# Designing a nanobody against a DUF1905 domain

The target is a DUF1905 domain-containing protein from Actinomycetes, and the sequence used may be just one domain of it. The binder is a nanobody, a single antibody domain that reaches its target mainly through three loops, CDR1 to CDR3. Residues are numbered sequentially along each chain, not by an antibody scheme.

Target sequence: MPATDKPVQEMDTTFTSQIETDGAFATFLTVPGSAELFGTRRPVKVGGTIDGHPFTATLMPSGEGPHWLPIKAALKKAVGKDKGDEVTVHLQQRLS

Starting design: QVQLVESVGGLVQPGDSLRLSCAASGPNFGKYLMAWFRQVPGKEREFVSHIWFRDATYYADSVEGRFTISRDSAKRTVYLQMNTLAPEDTAAYYCAALDYEDADDFYEGGFASWGQGTLVTVSS

Structure prediction before any mutation:
């Protein structure tokens, strides 16, 4: 928590979502109800697990819709799933 | 890290419009979330607007309806069109960029790249 004044916030939110892609840019999930959950449509950094595999990510705003949770290549490989597959996400910490 | 350079700001009258631009250098312009922030001396830097791919935009309540963020990927440039300017909009305006693949927690809101800022003055 070096330069930021904001403490880590514990959370315990679980949802399922399908892996999506958008051209060559991103493999991602939507985070249902995220604007209400986090109280913002700005980027939010989170940590938790996807199918039991630990991750951190910056949830990216999608305009008026839910945030996108980008899935980095290493995490996608570890989870062993691809576009159209459903995963279980457990959000355990809000880091920003 | 991407390098960001804002256009020259200006001195304008209330009710005027001004367009700021921010030129980004570096690869992968299209993957950055680009944002504008502003700061009045002695106050905290405040969020103005951001844009991500597919033109996903968001605005602070104080500017929504008056300001429009946009971008031109061919020119690697993000814009802030500021209409109906008021003395309360006087500030240094900063362009910032966030790469969602770069998870550096040390920067405000994850924005690791910032421009030098440009002054916009709306006379009273």
């Amino acid at each position: 928590m070096p330069a930021t004044d904001k403490p880590v916030q514990e959370m315990d939110t679980t949802f399922t979502s399908q892996i999506e892609t958008d051209g060559a840019f991103a493999t991602f999930l939507t985070v249902p109800g995220s604007a209400e959950l986090f109280g913002t449509r700005r980027p939010v950094k989170v940590g938790g697990t996807i199918d039991g595999h630990p991750f951190t990510a910056t949830l990216m705003p999608s305009g008026e819709g839910p945030h996108w949770l980008p899935i980095k290549a290493a995490l996608k490989k570890a989870v062993g799933k691809d576009k159209g597959d459903e995963v279980t996400v457990h959000l355990q910490q809000r880091l920003s | 890290q991407v390098q960001l350079v804002e256009s020259v700001g200006g001195l304008v009258q209330p009710g005027d419009s001004l367009r700021l631009s921010c030129a980004a250098s570096g690869p992968n312009f299209g993957k950055y979330l680009m944002a504008w922030f502003r700061q009045v001396p002695g106050k905290e830097r405040e969020f103005v607007s951001h844009i991500w791919f597919r033109d996903a935009t968001y605005y602070a309540d104080s500017v929504e309806g008056r300001f429009t963020i946009s971008r031109d990927s061919a020119k690697r440039t993000v814009y802030l069109q500021m209409n109906t300017l008021a003395p309360e909009d006087t500030a240094a305006y900063y362009c910032a960029a966030l790469d969602y693949e770069d998870a550096d927690d040390f920067y405000e809101g994850g924005f690791a790249s910032w421009g030098q800022g440009t002054l916009v003055t709306v006379s009273s």

All the structures and outcomes here are computed by a prediction model; none is measured in a lab.

In the starting pose, all three loops take part. From CDR1, the binder's Leu33 rests against the target's Met60 and Pro61. From CDR2, Trp52 lies on the target's Met60 and Trp68, Phe53 meets Asp22 and Trp68, and Arg54 forms a salt bridge with Asp22. Tyr58 covers the target's Arg41 and Arg42. From CDR3, Leu98 and Tyr100 both reach Met60. The site is thus a greasy patch with charged residues around it.

Each mutant below is built on the best design so far, and replaces it only if it is superior by the score.

## A103I

Ala103 sits in CDR3, where its backbone hydrogen-bonds to the target's Lys45 and its small side chain adds little. What happens when the A103I swap puts a larger, greasy side chain there?

Prediction: the mutant is far superior by the score and becomes the best design so far. Ile103 now packs against the target's Met60 and Pro70, while the backbone bond to Lys45 is gone. The likely reason is size and greasiness: isoleucine can cover nonpolar surface that alanine cannot.

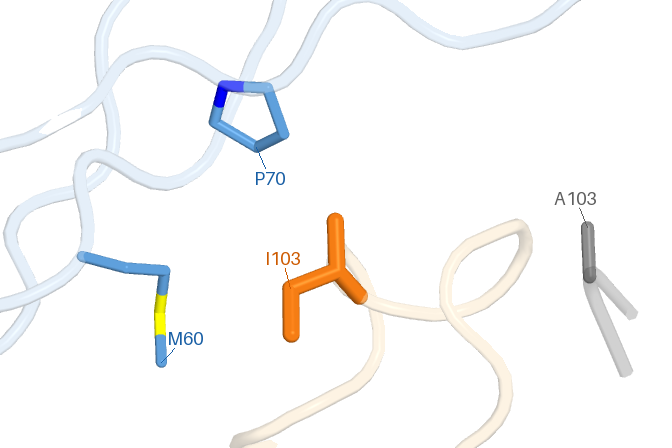
Close-up of A103I, with the old side chain in gray, the new one in orange and the target's Met60 and Pro70 in blue; the old binder is laid onto the new pose. Only one of the repeated predictions is pictured each time, with dashes for its possible hydrogen bonds; the text counts only contacts that most of the models share.

## W52Y/A112D

In CDR2, Trp52 packs on the target's Met60, Trp68 and Pro70. Ala112, late in CDR3, has no steady contact with the target. Can a smaller aromatic at 52 and an acid at 112 do better?

Prediction: this mutant is far inferior by the score, so the best design so far stays. Tyr52 keeps Met60 and Trp68, and its side chain gains a hydrogen bond to the backbone of the target's Pro61. Asp112 still touches nothing. Elsewhere, the binder's Arg54 loses its salt bridge with Asp22. That loss may contribute, but the two swaps can't be separated here.

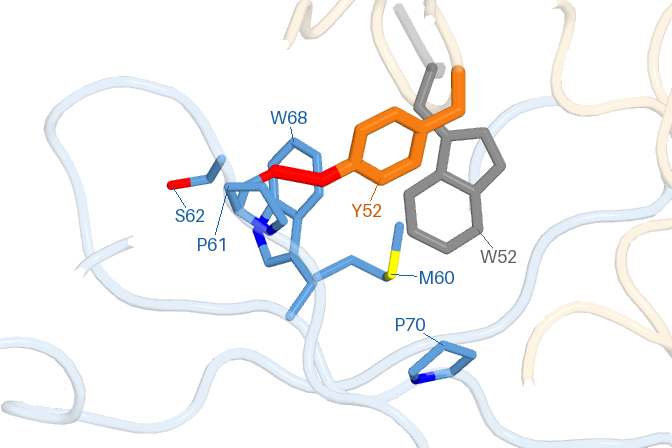
Close-up of W52Y with the target's Met60, Pro61, Ser62, Trp68 and Pro70.

## Y100R/E108D

Tyr100 in CDR3 packs on the target's Ala26 and Pro70, and its side chain hydrogen-bonds to the backbone of Thr27 and Ile71. Glu108, also in CDR3, forms a salt bridge with the target's Lys45. Do a positive charge at 100 and a shorter acid at 108 serve as well?

Prediction: by the score the mutant is far inferior, and it is not carried forward. Arg100 shifts to the target's Phe25 and Ala26, while Asp108 makes no steady contact. Aspartate has the same charge as glutamate but is shorter, which probably explains the lost salt bridge. How much each swap costs is unresolved.

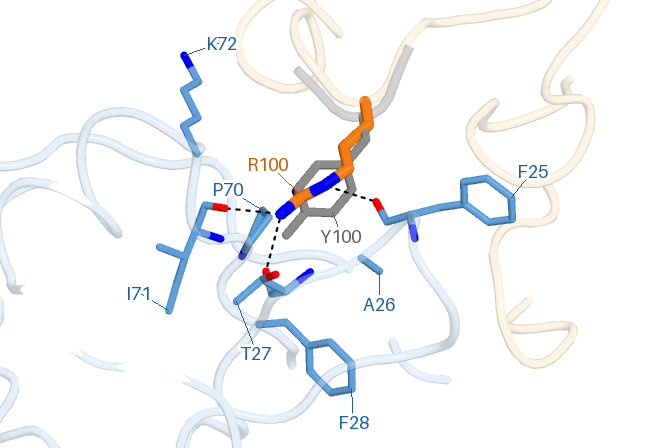
Close-up of Y100R with the target's Phe25, Ala26, Thr27, Phe28, Pro70, Ile71 and Lys72.

## N28D/F106V

Asn28 in CDR1 packs on the target's Phe25, and Phe106 in CDR3 packs on Met60. Does it matter if the first becomes charged and the second becomes smaller?

Prediction: hardly at all. The mutant is level with the best design so far by the score, and that design stays in place. Asp28 still meets the target's Phe25 and Val106 still meets Met60. Keeping both contacts fits the flat result.

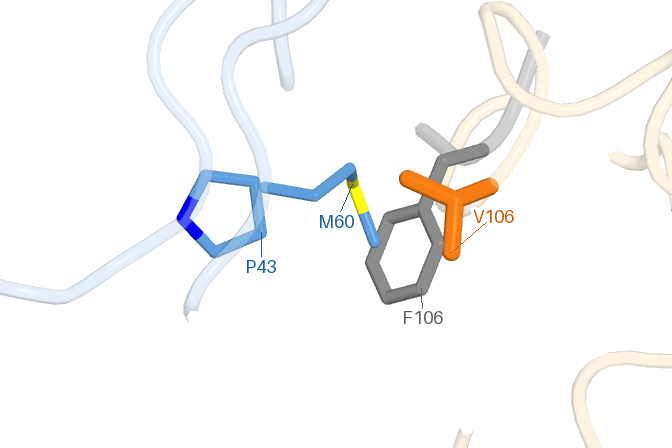
Close-up of F106V with the target's Pro43 and Met60.

## R54H/D104L

Arg54 in CDR2 forms salt bridges with the target's Glu20 and Asp22 and packs on Trp68. Asp104 in CDR3 pairs with the target's Lys72, hydrogen-bonds to Thr58 and lies against Ala57. What if both charged residues are replaced, one by histidine and the other by leucine?

Prediction: the score puts this mutant far inferior, and the best design so far is kept. The model no longer settles on a trustworthy placement, so new contacts can't be read. Leucine has no charge to offer Lys72, and histidine is a weaker partner for acids than arginine, so lost charge pairing is a reasonable suspect.

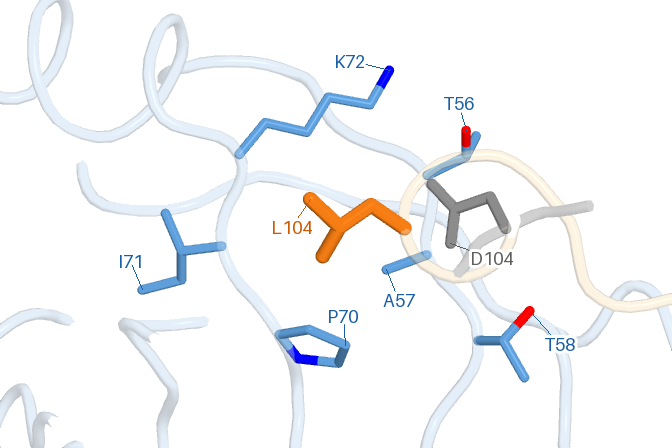
Close-up of D104L with the target's Thr56, Ala57, Thr58, Pro70, Ile71 and Lys72.

## K31L

Lys31 in CDR1 packs on the target's Phe25. Would a greasy leucine suit that aromatic neighbor better?

Prediction: no, the mutant is far inferior by the score and is set aside. Leu31 still packs on the target's Phe25, though the binder's Phe106 loses its contact with Met60. Because the swap is made alone, the drop belongs to it, but the contacts at position 31 don't explain its size.

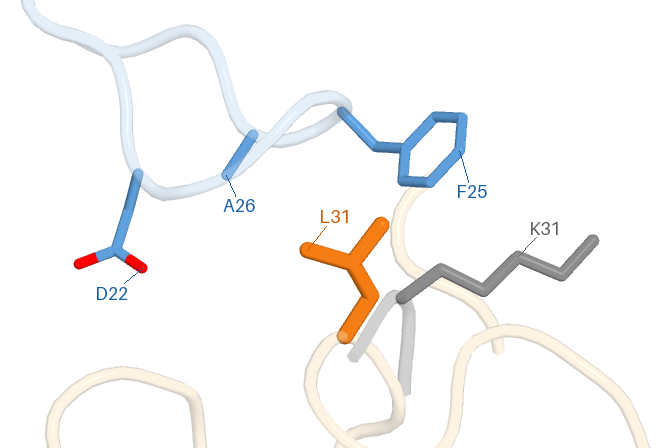
Close-up of K31L with the target's Asp22, Phe25 and Ala26.

## Y58F/E101V

Tyr58 in CDR2 packs on the target's Arg42, Pro43 and Pro61. Glu101 in CDR3 lies along Lys72 and Ala73, and its side chain hydrogen-bonds to the backbone of Ala73. Can the binder give up a hydroxyl at 58 and a charge at 101?

Prediction: the mutant comes out far inferior by the score, leaving the best design so far unchanged. Phe58 keeps all three of its neighbors, while Val101 has only a faint contact with the target's Lys72. Valine's side chain can't hydrogen-bond, so position 101 looks the likelier source of trouble, though the pair leaves this unproven.

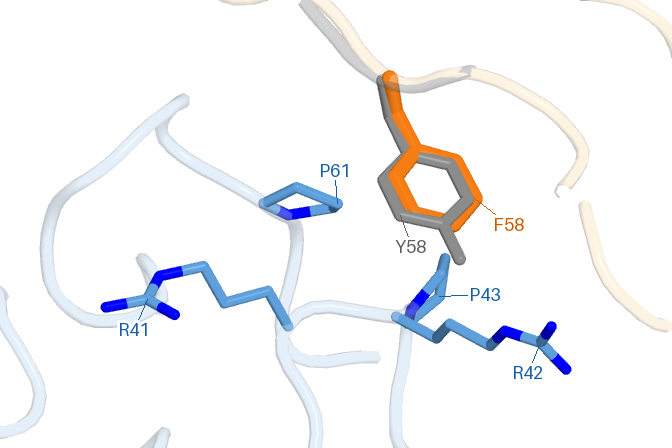
Close-up of Y58F with the target's Arg41, Arg42, Pro43 and Pro61.

## K31R/I103N

Lys31 packs on the target's Phe25, and Ile103 packs on Met60 and Pro70. What follows when 31 keeps its positive charge as arginine and 103 turns polar as asparagine?

Prediction: far inferior by the score, so this mutant is dropped. Arg31 stays on the target's Phe25. Asn103 leaves Met60 and Pro70, with only its backbone hydrogen-bonding to Lys45, and the whole pose shifts. Polar asparagine is probably a poor match for that greasy surface, although K31R may share the blame.

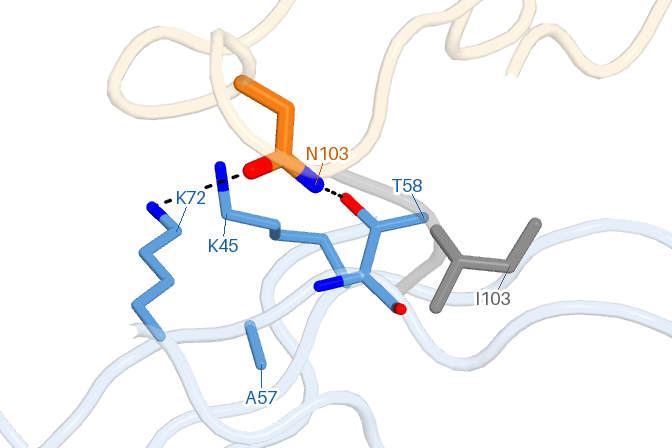
Close-up of I103N with the target's Lys45, Ala57, Thr58 and Lys72; the old binder is laid onto the new pose.

## N28Y/F53K

Asn28 packs on the target's Phe25. Phe53 in CDR2 sits among the target's Asp22, Ala26, Phe28 and Trp68. Does a bigger ring at 28, with a lysine at 53, improve the fit?

Prediction: the mutant is far inferior by the score, and the best design so far holds its place. Tyr28 still packs on the target's Phe25. Lys53 keeps Asp22, Phe28 and Trp68 but loses Ala26, and the binder's Arg54 gives up its salt bridge with Asp22. Trading an aromatic for a charged chain beside Phe28 and Trp68 may be costly, but N28Y is not cleared.

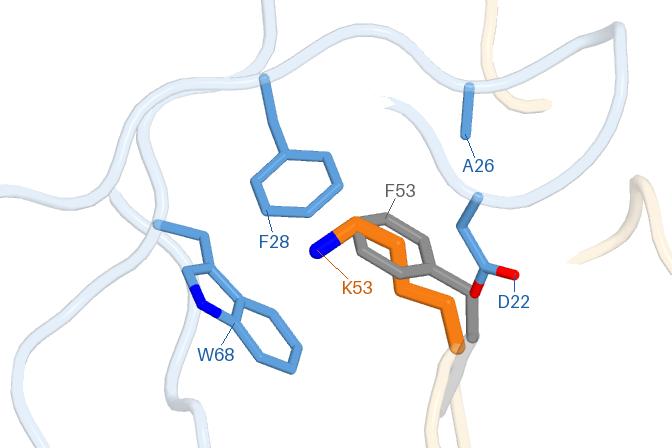
Close-up of F53K with the target's Asp22, Ala26, Phe28 and Trp68.

## Y100P/I103H

Tyr100 packs on the target's Ala26 and Pro70 and hydrogen-bonds through its side chain to the backbone of Thr27 and Ile71. Ile103 packs on Met60 and Pro70. Can proline and histidine take over?

Prediction: they fall far short, with the mutant far inferior by the score, and nothing is carried forward. Pro100 has no steady contact, and His103 meets the target's Pro70 and Lys72 but not Met60. Proline's side chain can't form Tyr100's hydrogen bonds, a likely part of the loss. The share due to histidine is unknown.

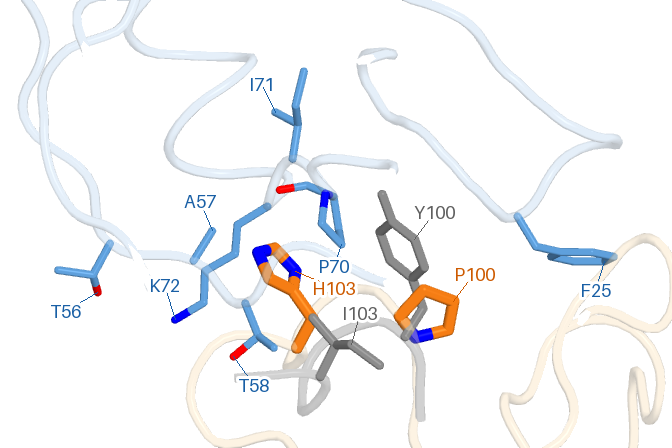
Close-up of Y100P and I103H with the target's Phe25, Thr56, Ala57, Thr58, Pro70, Ile71 and Lys72.

## H50M/W52Y

His50 in CDR2 packs on the target's Pro61, and its neighbor Trp52 covers Met60, Trp68 and Pro70. How does the design respond to methionine at 50 together with tyrosine at 52?

Prediction: the mutant is superior by the score and becomes the best design so far. Met50 only grazes the target's Met60. Tyr52 packs on Met60, Pro61 and Trp68, and its side chain hydrogen-bonds to the backbone of Pro61. The binder's Asp61 also gains a salt bridge with the target's Arg42. Tyr52 made the same contacts in the failed W52Y/A112D mutant, so they can't be the whole explanation; its success seems to depend on what accompanies it.

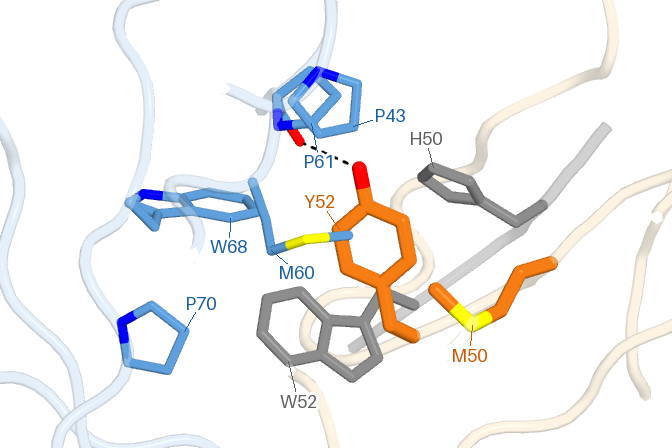
Close-up of H50M and W52Y with the target's Pro43, Met60, Pro61, Trp68 and Pro70.

## Y100H/D104Y

Tyr100 still packs on the target's Ala26 and Pro70, with side-chain hydrogen bonds to the backbone of Thr27 and Ile71. Asp104 has its salt bridge with Lys72, its hydrogen bonds to Thr58 and its contact with Ala57. Can the loop bear a smaller ring at 100 and a large one at 104?

Prediction: it can, but without gain. The mutant is about equal by the score, and the best design so far remains. His100 brushes the target's Phe25 and Ala26. Tyr104 packs on Lys45, Thr56 and Ala57, and its backbone hydrogen-bonds to Thr58. The broad new contacts of Tyr104 may offset what is lost.

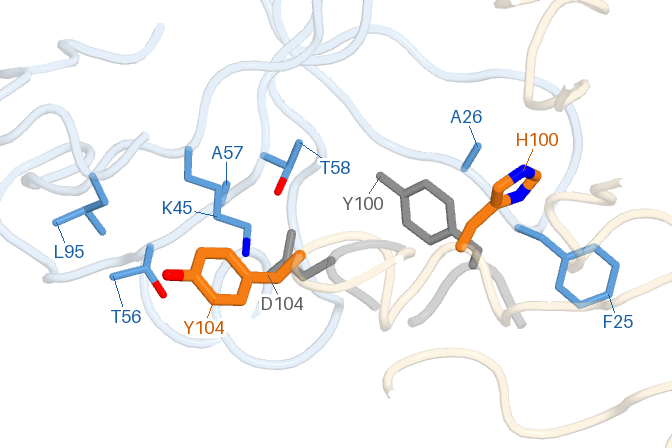
Close-up of Y100H and D104Y with the target's Phe25, Ala26, Lys45, Thr56, Ala57, Thr58 and Leu95.

## Y107T/A112D

Tyr107 in CDR3 has only a slight contact with the target's Pro43, and Ala112 has no steady one. Do swaps at two such quiet positions register at all?

Prediction: they do. The mutant is superior by the score and is the new best design so far. Neither Thr107 nor Asp112 steadily touches the target. The changes appear elsewhere: the binder's Phe53 reaches Met60, and Asp104 gains a salt bridge with Lys45. These may help, but the contacts don't show how the swaps bring them about.

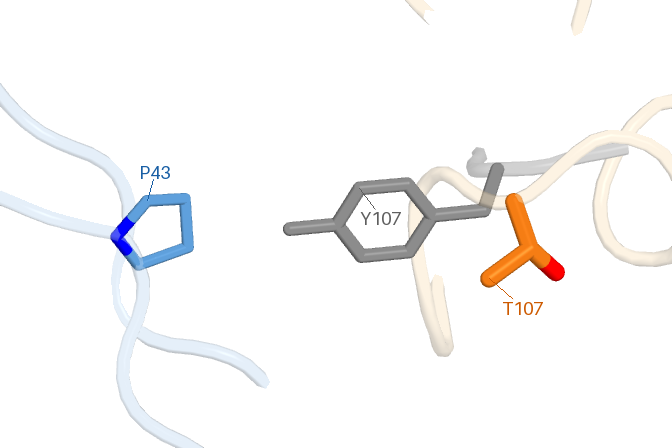
Close-up of Y107T with the target's Pro43.

## Y52F/I103G

Tyr52 packs on the target's Met60, Pro61 and Trp68, with its side chain hydrogen-bonded to the backbone of Pro61. Ile103 packs on Thr58 and Met60, and its backbone bonds to Lys72. Are the hydroxyl at 52 and the bulk at 103 needed?

Prediction: losing both leaves the mutant far inferior by the score, so the best design so far stands. Phe52 keeps Met60 and Pro61 but loses Trp68 and the hydrogen bond. Gly103 barely meets the target's Lys72. Glycine has no side chain with which to cover Met60, a probable factor, though the effects remain tangled.

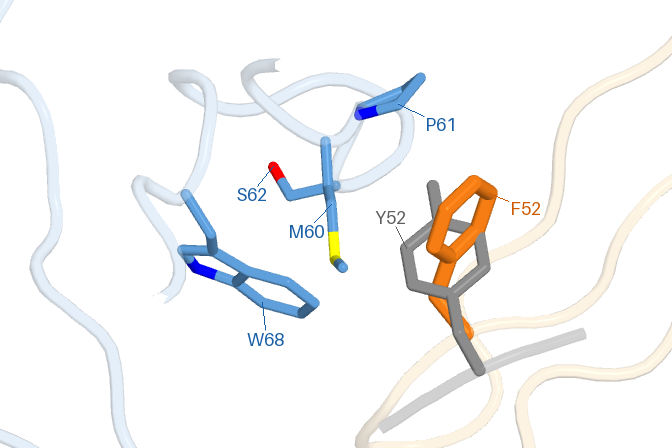
Close-up of Y52F with the target's Met60, Pro61, Ser62 and Trp68.

## N28Y

Asn28 packs on the target's Phe25. What does tyrosine do here with no other swap beside it?

Prediction: the mutant is inferior by the score, plainly though not drastically, and is not kept. Tyr28 still packs on the target's Phe25, and the binder's Ile103 even gains Pro70. The contacts don't account for the drop.

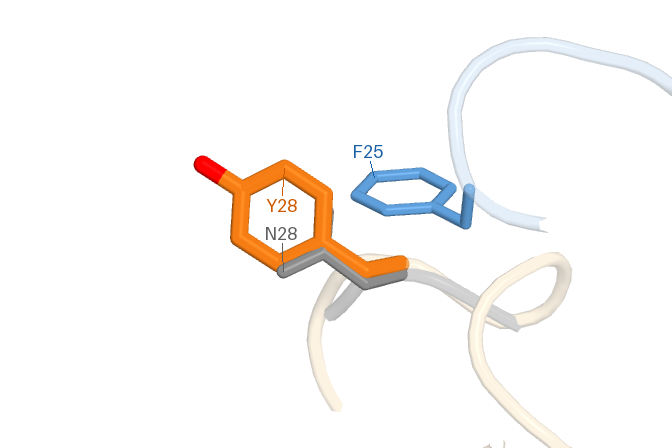
Close-up of N28Y with the target's Phe25.

## Y52S/R54G

Tyr52 holds the target's Met60, Pro61 and Trp68. Arg54 forms a salt bridge with Glu20, packs on Asp22, Phe28 and Trp68, and hydrogen-bonds to Asp22 through its backbone. How much survives if both side chains are cut down?

Prediction: too little, since the mutant is far inferior by the score and the best design so far is retained. Ser52 only grazes the target's Met60, and Gly54 keeps just the backbone bond to Asp22. Lost ring and lost charge are both plausible causes, and this pair can't rank them.

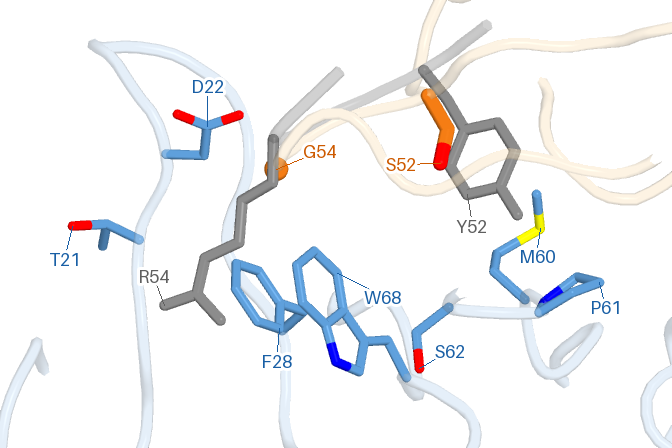
Close-up of Y52S and R54G with the target's Thr21, Asp22, Phe28, Met60, Pro61, Ser62 and Trp68.

## N28D/Y52W

Asn28 packs on the target's Phe25, and Tyr52 on Met60, Pro61 and Trp68 with its side-chain hydrogen bond to the backbone of Pro61. Does tryptophan fit at 52 now that the residues around it have changed, with aspartate at 28?

Prediction: the mutant is far inferior by the score and goes no further. Asp28 keeps the target's Phe25. Trp52 keeps all three packing partners but not the hydrogen bond, and the binder's Phe53 loses Met60. The missing bond may matter, yet N28D could contribute too, even though it was harmless beside F106V.

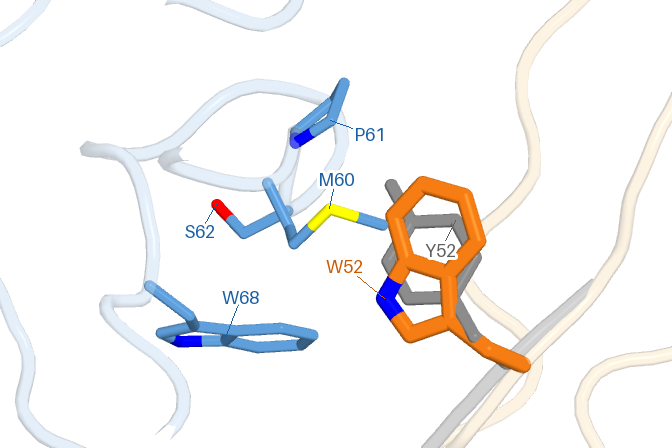
Close-up of Y52W with the target's Met60, Pro61, Ser62 and Trp68.

## The final design

The overall best is the Y107T/A112D mutant, which also carries A103I, H50M and W52Y from earlier. It is predicted to be far superior to the starting design by the score, and its modelled interface is confident.

Final design: QVQLVESVGGLVQPGDSLRLSCAASGPNFGKYLMAWFRQVPGKEREFVSMIYFRDATYYADSVEGRFTISRDSAKRTVYLQMNTLAPEDTAAYYCAALDYEDIDDFTEGGFDSWGQGTLVTVSS

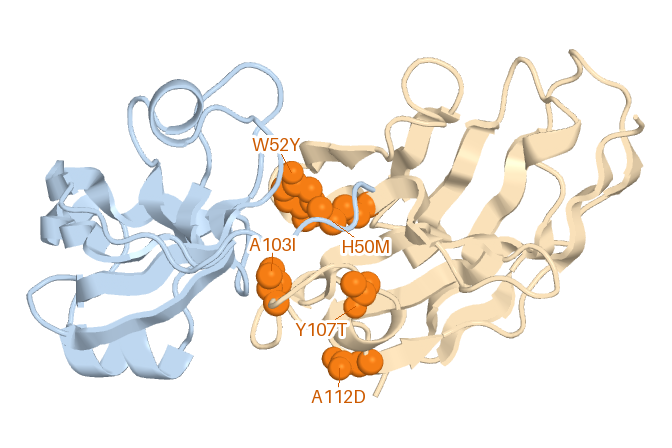
The whole final complex, with the target in pale blue, the binder in pale orange and the side chains that differ from the start as orange spheres.

## What this target wants from a binder

The predictions favor a greasy side chain at position 103, set against the target's Met60. Isoleucine brings a large predicted gain on its own, while asparagine, histidine and glycine all appear in far inferior pairs.

Position 52 favors an aromatic that can also hydrogen-bond near the target's Pro61. Tyrosine is in the final design, and phenylalanine, serine and a return to tryptophan all sit in losing pairs. Tyrosine also lost once, before Met50 was present, so its surroundings count.

Around this core, charge seems to matter. Arg54 faces the target's acidic Glu20 and Asp22, and both pairs that remove it fare badly. Asp104 can pair with Lys45 or Lys72, although tyrosine was tolerated there alongside Y100H. Glu101 reaches Lys72 and Ala73, and its one replacement, valine, came in a losing pair. Phe53 looks best left aromatic, on similarly shared evidence.

In CDR1, the evidence is cleaner. Lys31 should not become leucine, and Asn28 should not become tyrosine, since each swap is predicted to hurt by itself, even with the contact to the target's Phe25 intact. Other positions give more room: valine at 106 and histidine at 100 each appear in a level pair, though arginine and proline at 100 appear in losing ones.

What to avoid, then, is polar or missing bulk against Met60, and loss of charge opposite the target's acids and lysines. Quiet positions deserve a look as well: 107 and 112 make almost no contact, yet changing them together is predicted to help.